A tryptophan, with its broad ring and hydrogen-bonding NH, is the most distinctive residue at this site on bacterial ribonuclease H. It sits in a helix near a second tryptophan, with arginine and lysine side chains nearby. The binder is a helical 75-residue miniprotein. All structures and binding effects here are computed, so please don't take them as experimental results.

Target sequence: MAAESRMTAVTIYTDGACSGNPGPGGFGVLLQSGRHQKELAQGYRLTTNNRMELMAVIAALSILTRTCEVTLYSDSRYVVDSIEKGWAKSWRARGWRKADKQPALNADLWSQALDLLGKHKVRLVWVKGHASNPGNNRCDEIAVAASRSAHLLADEGFEIARSSGQASLLPEA

Starting binder: MDYSKLSPAELFARDANLDEDSDPMTELLAAVIRIERRSPEAREEFRRVLEEIGKTRDIDKIQDLLSEFVDKFSQ

Folding the sequences together gives this model.
């Protein structure tokens, strides 16, 4: 009998949280493969909801050391629709421009996410937030906890983009 | 001042308050407008979609309604 090659199957749950928008935030990830389970979390001092949702996907896929068959659950329409409708790929192909010719946001993270998505066979599944999905509920808990931790990182891509925009209108108070 | 006549989708897109993180909505509205321009049947169906949109303030549900419309008429 010929040997069969099998891709490792991984189930991933992701969630992002942000106090204010922009504001302090965090992401949570739960990865499951066979009997193994792993959690990832990180807090950021100044970020957005959508950046945390997208960073969760990046973190989850970055830890995979080989090509996997991934089922990824997210409650973010921003993440799920932009990938599944082909919009993120279209933005990159068009120099990070939307259909209205304005710049698409979060190009730094989308570039990373698209590269990682290309390394795996990924199926995205949207789940309604606040539903009774235990995996997403766990990710929400650890995302919120990370956003409130004493160890918050800088979201450098966001802070650089923000300082190059209209920041001169708010110099003091 | 010239007033142009706008389709239901063009009126909705003009009046939509899109924040910085509404890139998917921008793509959806562009697709809806293109479909309306090609198809009188789609234009009439979008009037019903607007009625359903008016019943909610849930942005995720609004995106669902728009996505379903685009999928129906993009086959």
């Amino acid at each position: 009998m010929a040997a069969e090659s099998r891709m490792t199957a991984v189930t991933i749950y992701t969630d992002g949280a942000c106090s204010g928008n922009p504001g302090p935030g965090g992401f949570g990830v739960l990865l499951q493969s066979g009997r193994h389970q792993k959690e990832l979390a990180q807090g950021y001092r100044l970020t957005t909801n959508n950046r945390m949702e997208l960073m969760a996907v990046i973190a989850a896929l970055s830890i995979l050391t080989r090509t996997c068959e991934v089922t990824l659950y997210s409650d973010s329409r921003y993440v799920v629709d932009s990938i599944e409708k082909g919009w993120a790929k279209s933005w990159r192909a068009r120099g990070w421009r939307k259909a209205d010719k304005q710049p698409a946001l979060n190009a730094d993270l989308w570039s990373q996410a698209l590269d990682l998505l290309g390394k795996h066979k990924v199926r995205l599944v949207w789940v309604k937030g606040h539903a009774s999905n235990p995996g997403n509920n766990r990710c929400d808990e650890i995302a919120v906890a990370a956003s409130r931790s004493a160890h918050l990182l800088a979201d450098e891509g966001f802070e650089i983009a923000r300082s190059s925009g209209q920041a001169s209108l708010l110099p003091e108070a | 001042m010239d007033y142009s006549k706008l389709s239901p989708a063009e009126l909705f897109a003009r009046d939509a308050n899109l924040d910085e993180d509404s890139d998917p909505m921008t793509e959806l509205l562009a697709a809806v407008i293109r479909i309306e321009r090609r198809s009188p049947e789609a234009r009439e169906e979008f009037r019903r979609v607007l009625e359903e949109i008016g019943k909610t303030r849930d942005i995720d549900k609004i995106q669902d309604l728009l996505s379903e419309f685009v999928d129906k008429f993009s086959q």

The binder starts with helix 1 against the target's Trp87, Trp91 and the loop from Lys98 to Leu105, while helix 3 meets the target's Arg77 and Lys85. Each round modifies the baseline, meaning the best design so far. Substitutions always refer to the binder.

## Round 1: T26R and L28M

In helix 1, the binder's Thr26 rests against the target's Lys98 and Asp100, and its Leu28 against Trp87. With T26R and L28M, the binder is predicted to bind far less avidly, so the baseline stays. No reliable binding arrangement emerges. A long, positive arginine could be awkward beside the target's Lys98, but the methionine may also contribute.

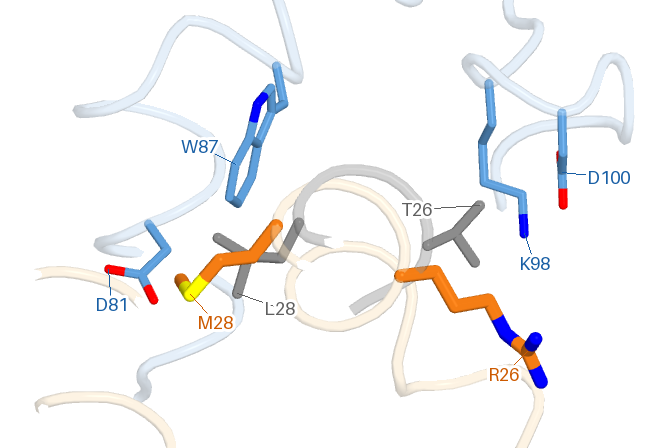
T26R and L28M near the target's Trp87, Lys98 and Asp100, with old side chains in gray, new ones in orange and target residues in blue. Here and below, any dashes link polar atoms that lie close in one sampled model; the description keeps to bonds found in a majority of the models.

## Round 2: S22N and D64T

The binder's Ser22, in helix 1, has no lasting target contact, while its Asp64, in helix 3, forms a salt bridge with the target's Arg77. If the binder undergoes S22N and D64T, the complex is predicted to form more readily, and both carry forward.

Thr64 hydrogen-bonds to that arginine, and Asn22 still has no regular partner. The binder's Asp21 also gains contact with the target's Leu105, and its Ser67 hydrogen-bonds to Lys85. The salt bridge seems dispensable, and the gain may come from better overall seating.

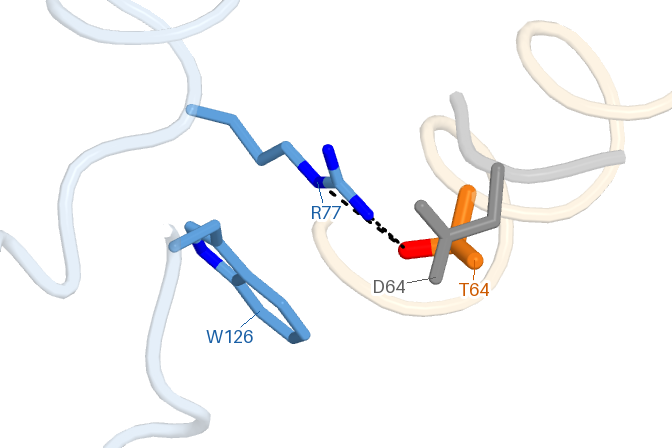
D64T beside the target's Arg77 and Trp126.

## Round 3: D23E and T26I

The binder's Asp23, in helix 1, nestles among the target's Trp91, Lys98 and Ala104, making a salt bridge to the lysine and a hydrogen bond to the Leu105 backbone. Its Thr26 touches Lys98 and Asp100. Predicted binding after D23E and T26I is much weaker, and both are dropped.

The model cannot place this binder with confidence. Glutamate keeps the charge but may overreach, while isoleucine puts hydrocarbon where a hydroxyl sat beside charged residues.

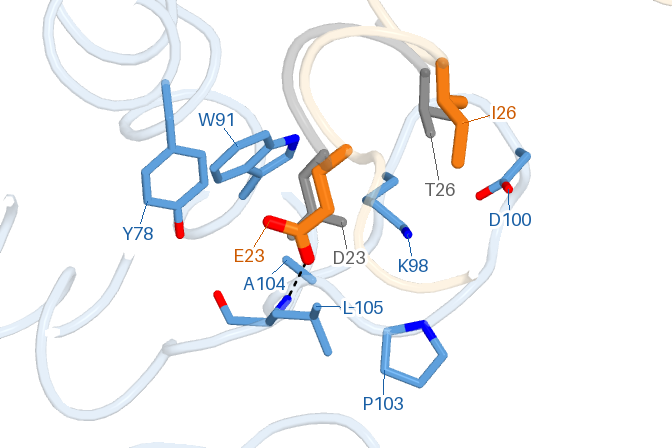
D23E and T26I with the target's Trp91, Lys98, Asp100, Ala104 and Leu105.

## Round 4: P24F and L28I

The binder's Pro24, in helix 1, touches the target's Tyr78, Trp87 and Trp91, and its Leu28 touches Trp87. The affinity prediction for P24F with L28I goes up, making this the baseline.

Phe24 gives up the target's Trp91 but spans Arg77, Tyr78, Asp81 and Trp87, while Ile28 meets both Lys85 and Trp87. In helix 3, the binder's Ser67 gains a hydrogen bond to the target's Arg77, and its Val70 contacts Lys85. Together, the new side chains probably cover this patch of rings and long aliphatic stems more fully.

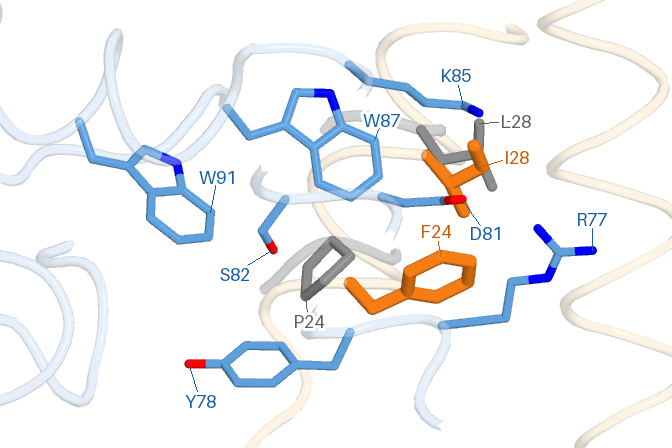
P24F and L28I among the target's Arg77, Tyr78, Asp81, Lys85 and Trp87.

## Round 5: E27D and T64S

The binder's Glu27, in helix 1, lies against the target's Trp87, Trp91, Lys98 and Ala99, hydrogen-bonding to Trp91 and the Ala99 backbone. Its Thr64 now only grazes Arg77 and Trp126. With E27D and T64S, the binder is expected to hold the target far less tightly, and neither is kept.

No dependable complex is found. Given how little Thr64 touches, the likelier cause is an aspartate too short to reach the glutamate's partners.

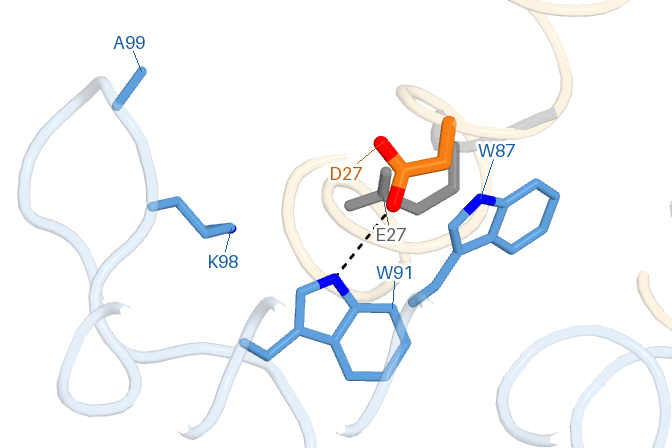
E27D with the target's Trp87, Trp91, Lys98 and Ala99.

## Round 6: E20D and E27K

The binder's Glu20, in helix 1, touches Pro171 in the target's tail, and its Glu27 hydrogen-bonds to Trp91 and Ala99. Given E20D and E27K, the complex is expected to form much less readily, so the baseline stands.

The binder shifts. Lys27 retains only the target's Trp87, Asp20 takes over the bond to the Ala99 backbone, and the binder's Asp23 leaves Trp91 and Lys98. Lysine's charged amine cannot accept hydrogen bonds, which plausibly unseats the helix.

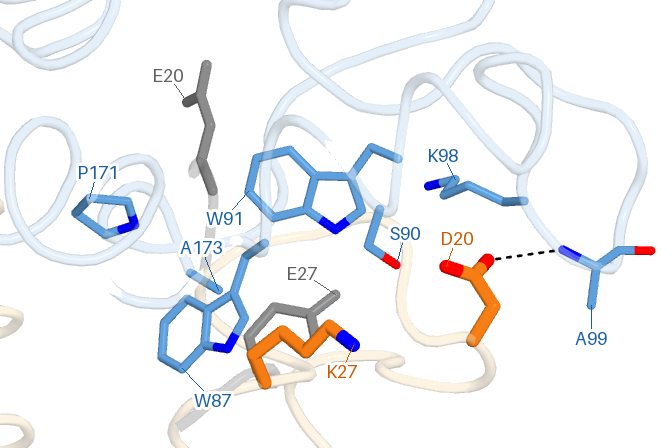
E27K and E20D with the target's Trp87, Trp91, Lys98, Ala99 and Pro171.

## Round 7: E27Q and D71W

E27Q removes the charge from the binder residue bonded to the target's Trp91 and Ala99. D71W replaces a helix 3 aspartate that forms a salt bridge with the target's Lys85. Modelled binding afterward is far weaker, and the pair is discarded.

The binder's placement is too uncertain to read contacts from. Losing negative charge against a lysine-bearing surface could explain this, as could the tryptophan's bulk.

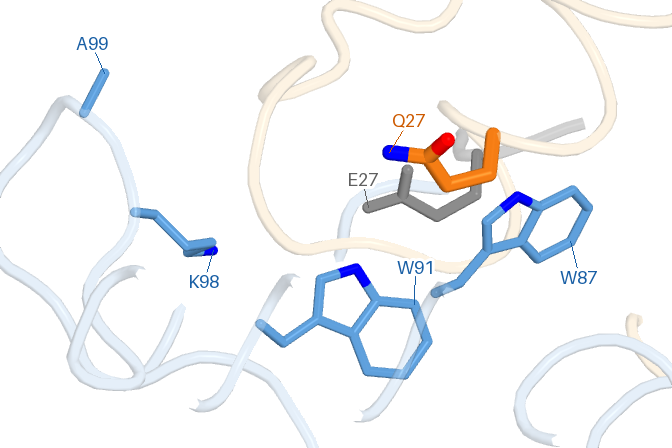
E27Q beside the target's Trp87, Trp91, Lys98 and Ala99.

## Round 8: E27K and D71T

The same binder acids change, Glu27 by the target's tryptophans and Asp71 by its Lys85. For E27K with D71T, computed affinity falls sharply, leaving the baseline in place.

Again there is no trustworthy arrangement. Lysine would bring positive charge near the target's Lys98, and threonine cannot form a salt bridge. Since position 27 changes too, the value of Asp71 remains open.

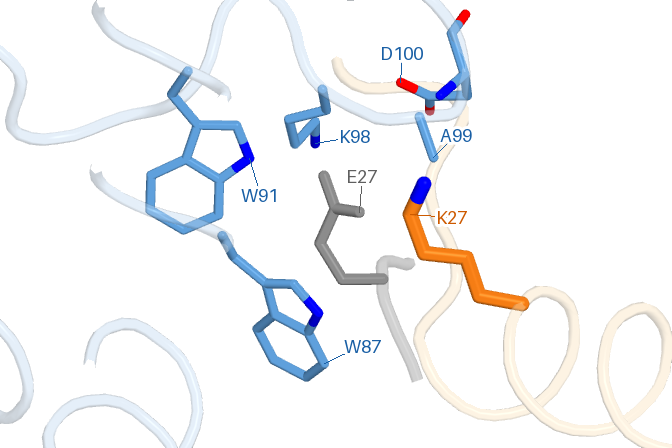
E27K laid onto the baseline's pose, near the target's Trp87, Trp91, Lys98 and Ala99.

## Round 9: D23N and E27S

The binder's Asp23 pairs with the target's Lys98, and its Glu27 stretches from the tryptophans to Ala99. With D23N and E27S, the binder is predicted to bind less avidly, and neither carries forward.

In a shifted complex, Asn23 still hydrogen-bonds to the target's Leu105 backbone and Ser27 to Trp91, but neither touches Lys98, and the Ala99 bond is gone. Neutral polar groups seem able to do part of the acids' job, perhaps explaining a milder drop than in the other position 27 rounds so far.

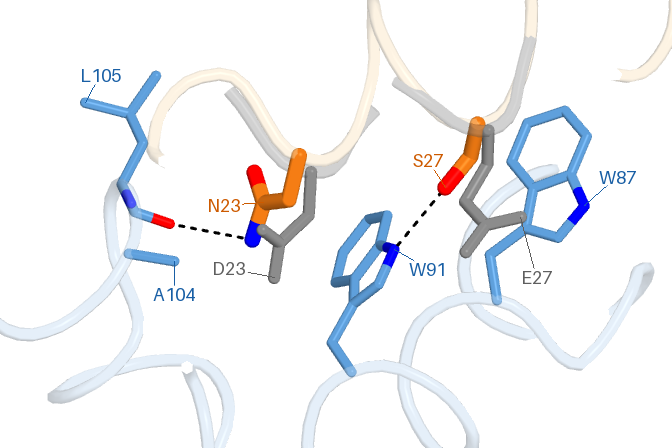
D23N and E27S with the target's Trp87, Trp91, Ala104 and Leu105, the old binder laid onto the new pose.

## Round 10: D21N and D23E

The binder's Asp21, in helix 1, hydrogen-bonds to the target's Thr48 and, through its backbone, to Asn50, and also touches Leu105. Its Asp23 bridges to Lys98. If the binder takes D21N and D23E, the complex is predicted to form less readily, so the baseline holds.

The binder moves, leaving its Asn21 with only glancing contacts. Glu23 keeps the bond to the target's Leu105 but loses the salt bridge, and the binder's Thr26 leaves Lys98 and Asp100. This suggests that length matters at position 23, even with the charge preserved.

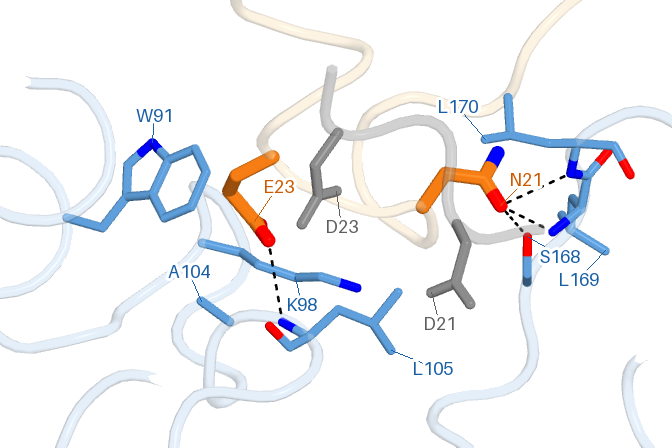
D23E and D21N near the target's Trp91, Lys98, Ala104 and Leu105.

## Round 11: E20L and D23P

The binder's Glu20 touches the target's Pro171, and its Asp23 bonds to Lys98 and Leu105. Binding after E20L and D23P is expected to be weaker, and both are set aside.

The binder repositions, with Leu20 just brushing the target's Lys98. Pro23 still touches Trp91 and Ala104, but its ring offers no polar bonds. The binder's Asp21 picks up the Lys98 salt bridge, apparently without making up the loss.

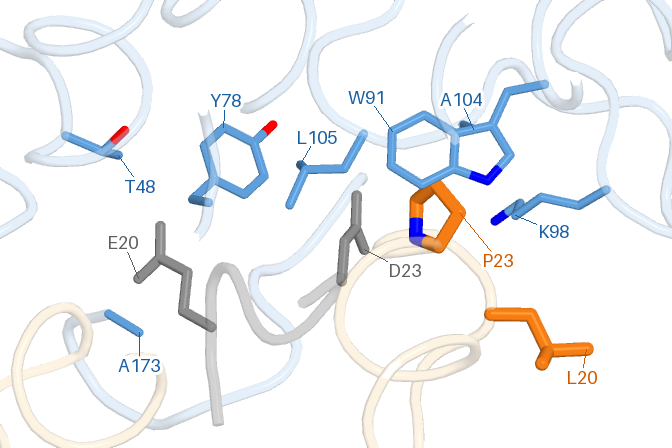
D23P and E20L with the target's Trp91, Lys98, Ala104 and Leu105.

## Round 12: D60E and E68R

Neither Asp60 nor Glu68, both in the binder's helix 3, has a persistent target contact. With D60E and E68R, predicted affinity rises, and both join the baseline.

Glu60 only skims the target's Asp75, Lys128 and Gly129, while Arg68 sits near the target's Arg77, which would normally repel it. These contacts don't explain the gain.

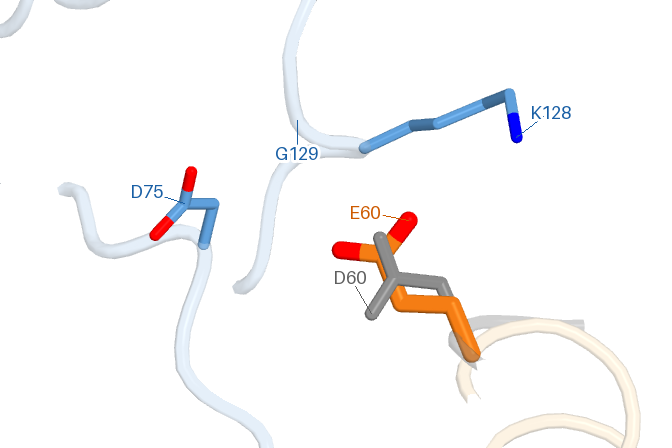
D60E near the target's Asp75, Lys128 and Gly129.

## Round 13: E27Q and E60A

The binder's Glu27 hydrogen-bonds to the target's Trp91 and Ala99, while its Glu60 lightly touches the area around Lys128. With E27Q and E60A, the binder is expected to bind much less avidly, so nothing is kept.

The complex shifts, Gln27 touches only the target's Trp87, and Ala60 has no regular contact. The binder's Thr26 also loses Lys98 and Asp100. Glutamine is nearly the same shape as glutamate, so the carboxylate itself probably matters, although E60A may share the cost.

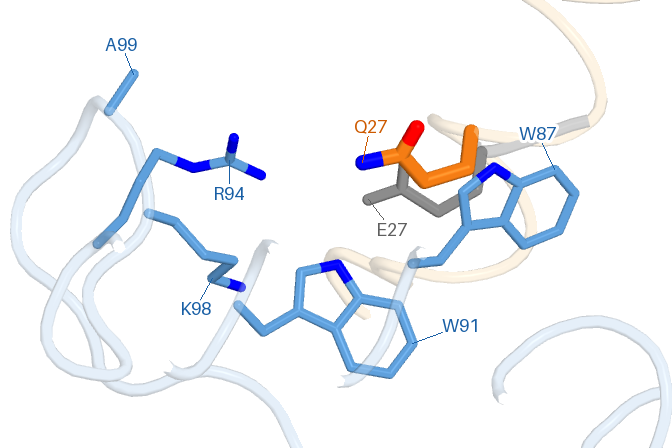
E27Q with the target's Trp87, Trp91, Arg94, Lys98 and Ala99.

## Round 14: S7A and D21N

The binder's Ser7 lies in a loop without steady target contact, while its Asp21 now hydrogen-bonds to the target's Asn50 and touches Leu105. If the binder undergoes S7A and D21N, the complex is computed to form more readily, giving a new baseline.

Neither new side chain holds on to the target. Instead, the binder's Glu20 gains hydrogen bonds to the target's Thr48 and Asn50, so the benefit may be indirect. D21N also appeared in round 10, which points toward D23E as the trouble there, though the backgrounds differ.

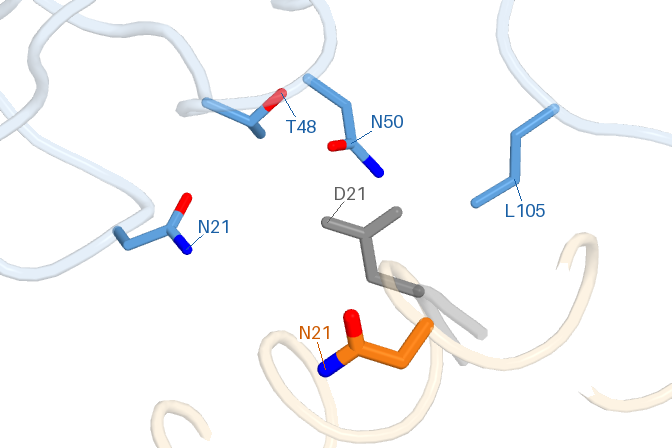
The binder's D21N near the target's Asn21, Thr48, Asn50 and Leu105.

## Round 15: P8L and T26E

The binder's Pro8, in helix 1, makes no consistent target contact, and its Thr26 rests against the target's Lys98 and Asp100. Predicted binding after P8L and T26E is far weaker, and the baseline is unchanged.

Leu8 stays off the interface. Glu26 gains a salt bridge to the target's Lys98 but sits close to the negative Asp100, and the binder's Glu20 loses hydrogen bonds to Asn50. With opposite charges side by side, this spot may best suit something small and neutral, though P8L could also affect the fold.

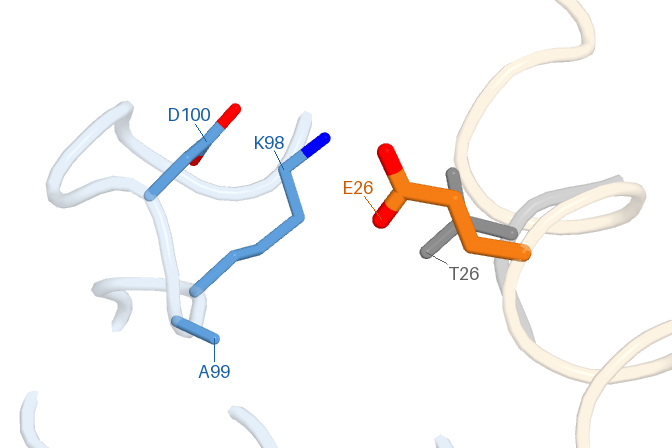
T26E beside the target's Lys98, Ala99 and Asp100.

## Round 16: D23W and E27A

The binder's Asp23 and Glu27 both touch the target's Trp91 and Lys98, and bond to the backbone of Leu105 and Ala99 respectively. For D23W with E27A, the affinity forecast is steeply down, and both are dropped.

The model settles on no credible complex. Tryptophan is probably too big for the aspartate's niche, and alanine's methyl cannot supply the glutamate's hydrogen bonds.

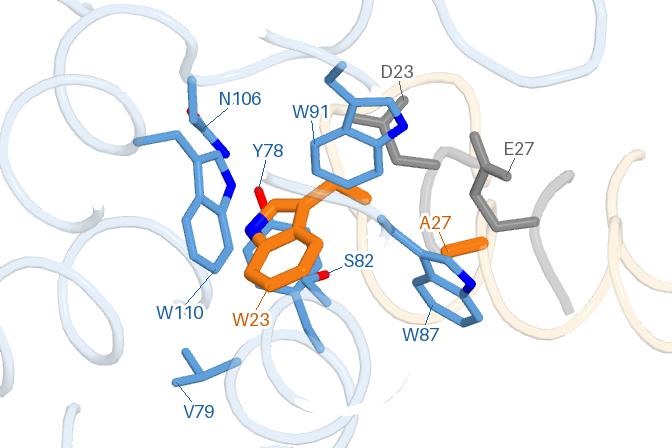
D23W and E27A laid onto the baseline's pose, near the target's Tyr78, Trp87, Trp91 and Asn106.

## Round 17: F24R and Q63R

The binder's Phe24 lies against the target's Arg77, Asp81 and Trp87, and its Gln63, in helix 3, also touches Arg77. With F24R and Q63R, the binder is predicted to bind far less avidly, so the baseline stays.

No placement is convincing. Both substitutions would crowd positive charge around the target's Arg77, and F24R also removes an aromatic ring from beside Trp87.

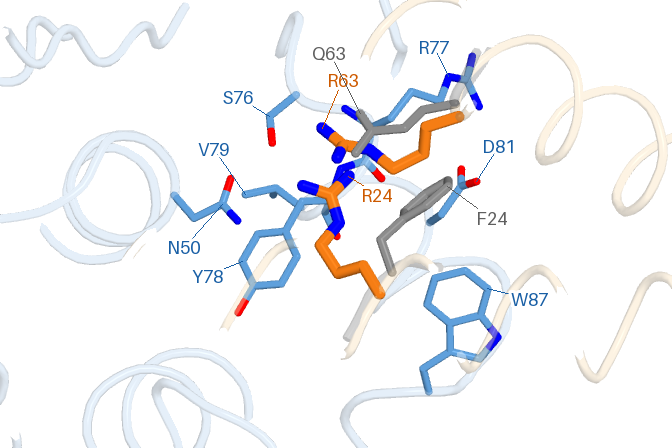
F24R and Q63R laid onto the baseline's pose, near the target's Arg77, Tyr78, Asp81 and Trp87.

## What the predictions favor

The best design comes from round 14 and carries S7A, D21N, S22N, P24F, L28I, D60E, D64T and E68R. It is predicted to bind far better than the starting binder, with a confidently modelled interface.

Final binder: MDYSKLAPAELFARDANLDENNDFMTEILAAVIRIERRSPEAREEFRRVLEEIGKTRDIEKIQTLLSRFVDKFSQ

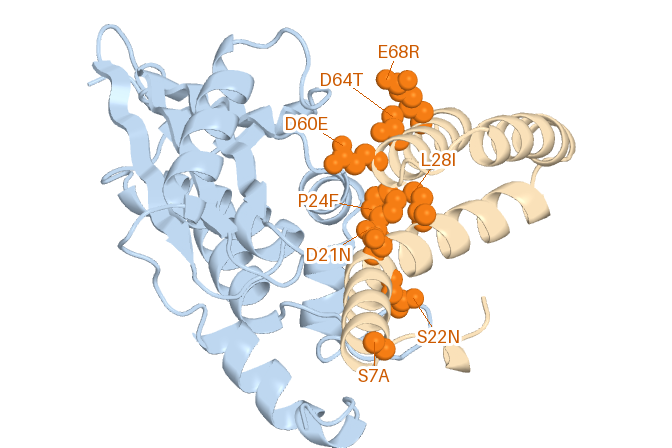
The whole final complex, with the target in pale blue, the binder in pale orange and side chains that differ from the start as orange spheres.

Substitutions came in pairs, so individual preferences are inferences. Most clearly, the predictions favor the binder's Asp23 and Glu27 around the target's Trp91 and Lys98, with the short acid reaching the Leu105 backbone and the longer one reaching Ala99. Every variant replacing either fares worse. They also favor a small, neutral threonine at binder position 26, and hydrophobic Phe24 and Ile28 against the target's Trp87.

Around this core, the binder's Glu20 hydrogen-bonds to the target's Thr48 and Asn50, and its Asn22 to Lys98. In helix 3, a small polar Ser67 bonds to the target's Arg77, Asp81 and Lys85, supported by Gln63 against Arg77 and by Val70 and Asp71 against Lys85.

The predictions argue against resizing or neutralizing the acids at binder positions 23 and 27, putting bulk or charge at 26, reversing the charge at 27, or placing arginines at 24 and 63 together.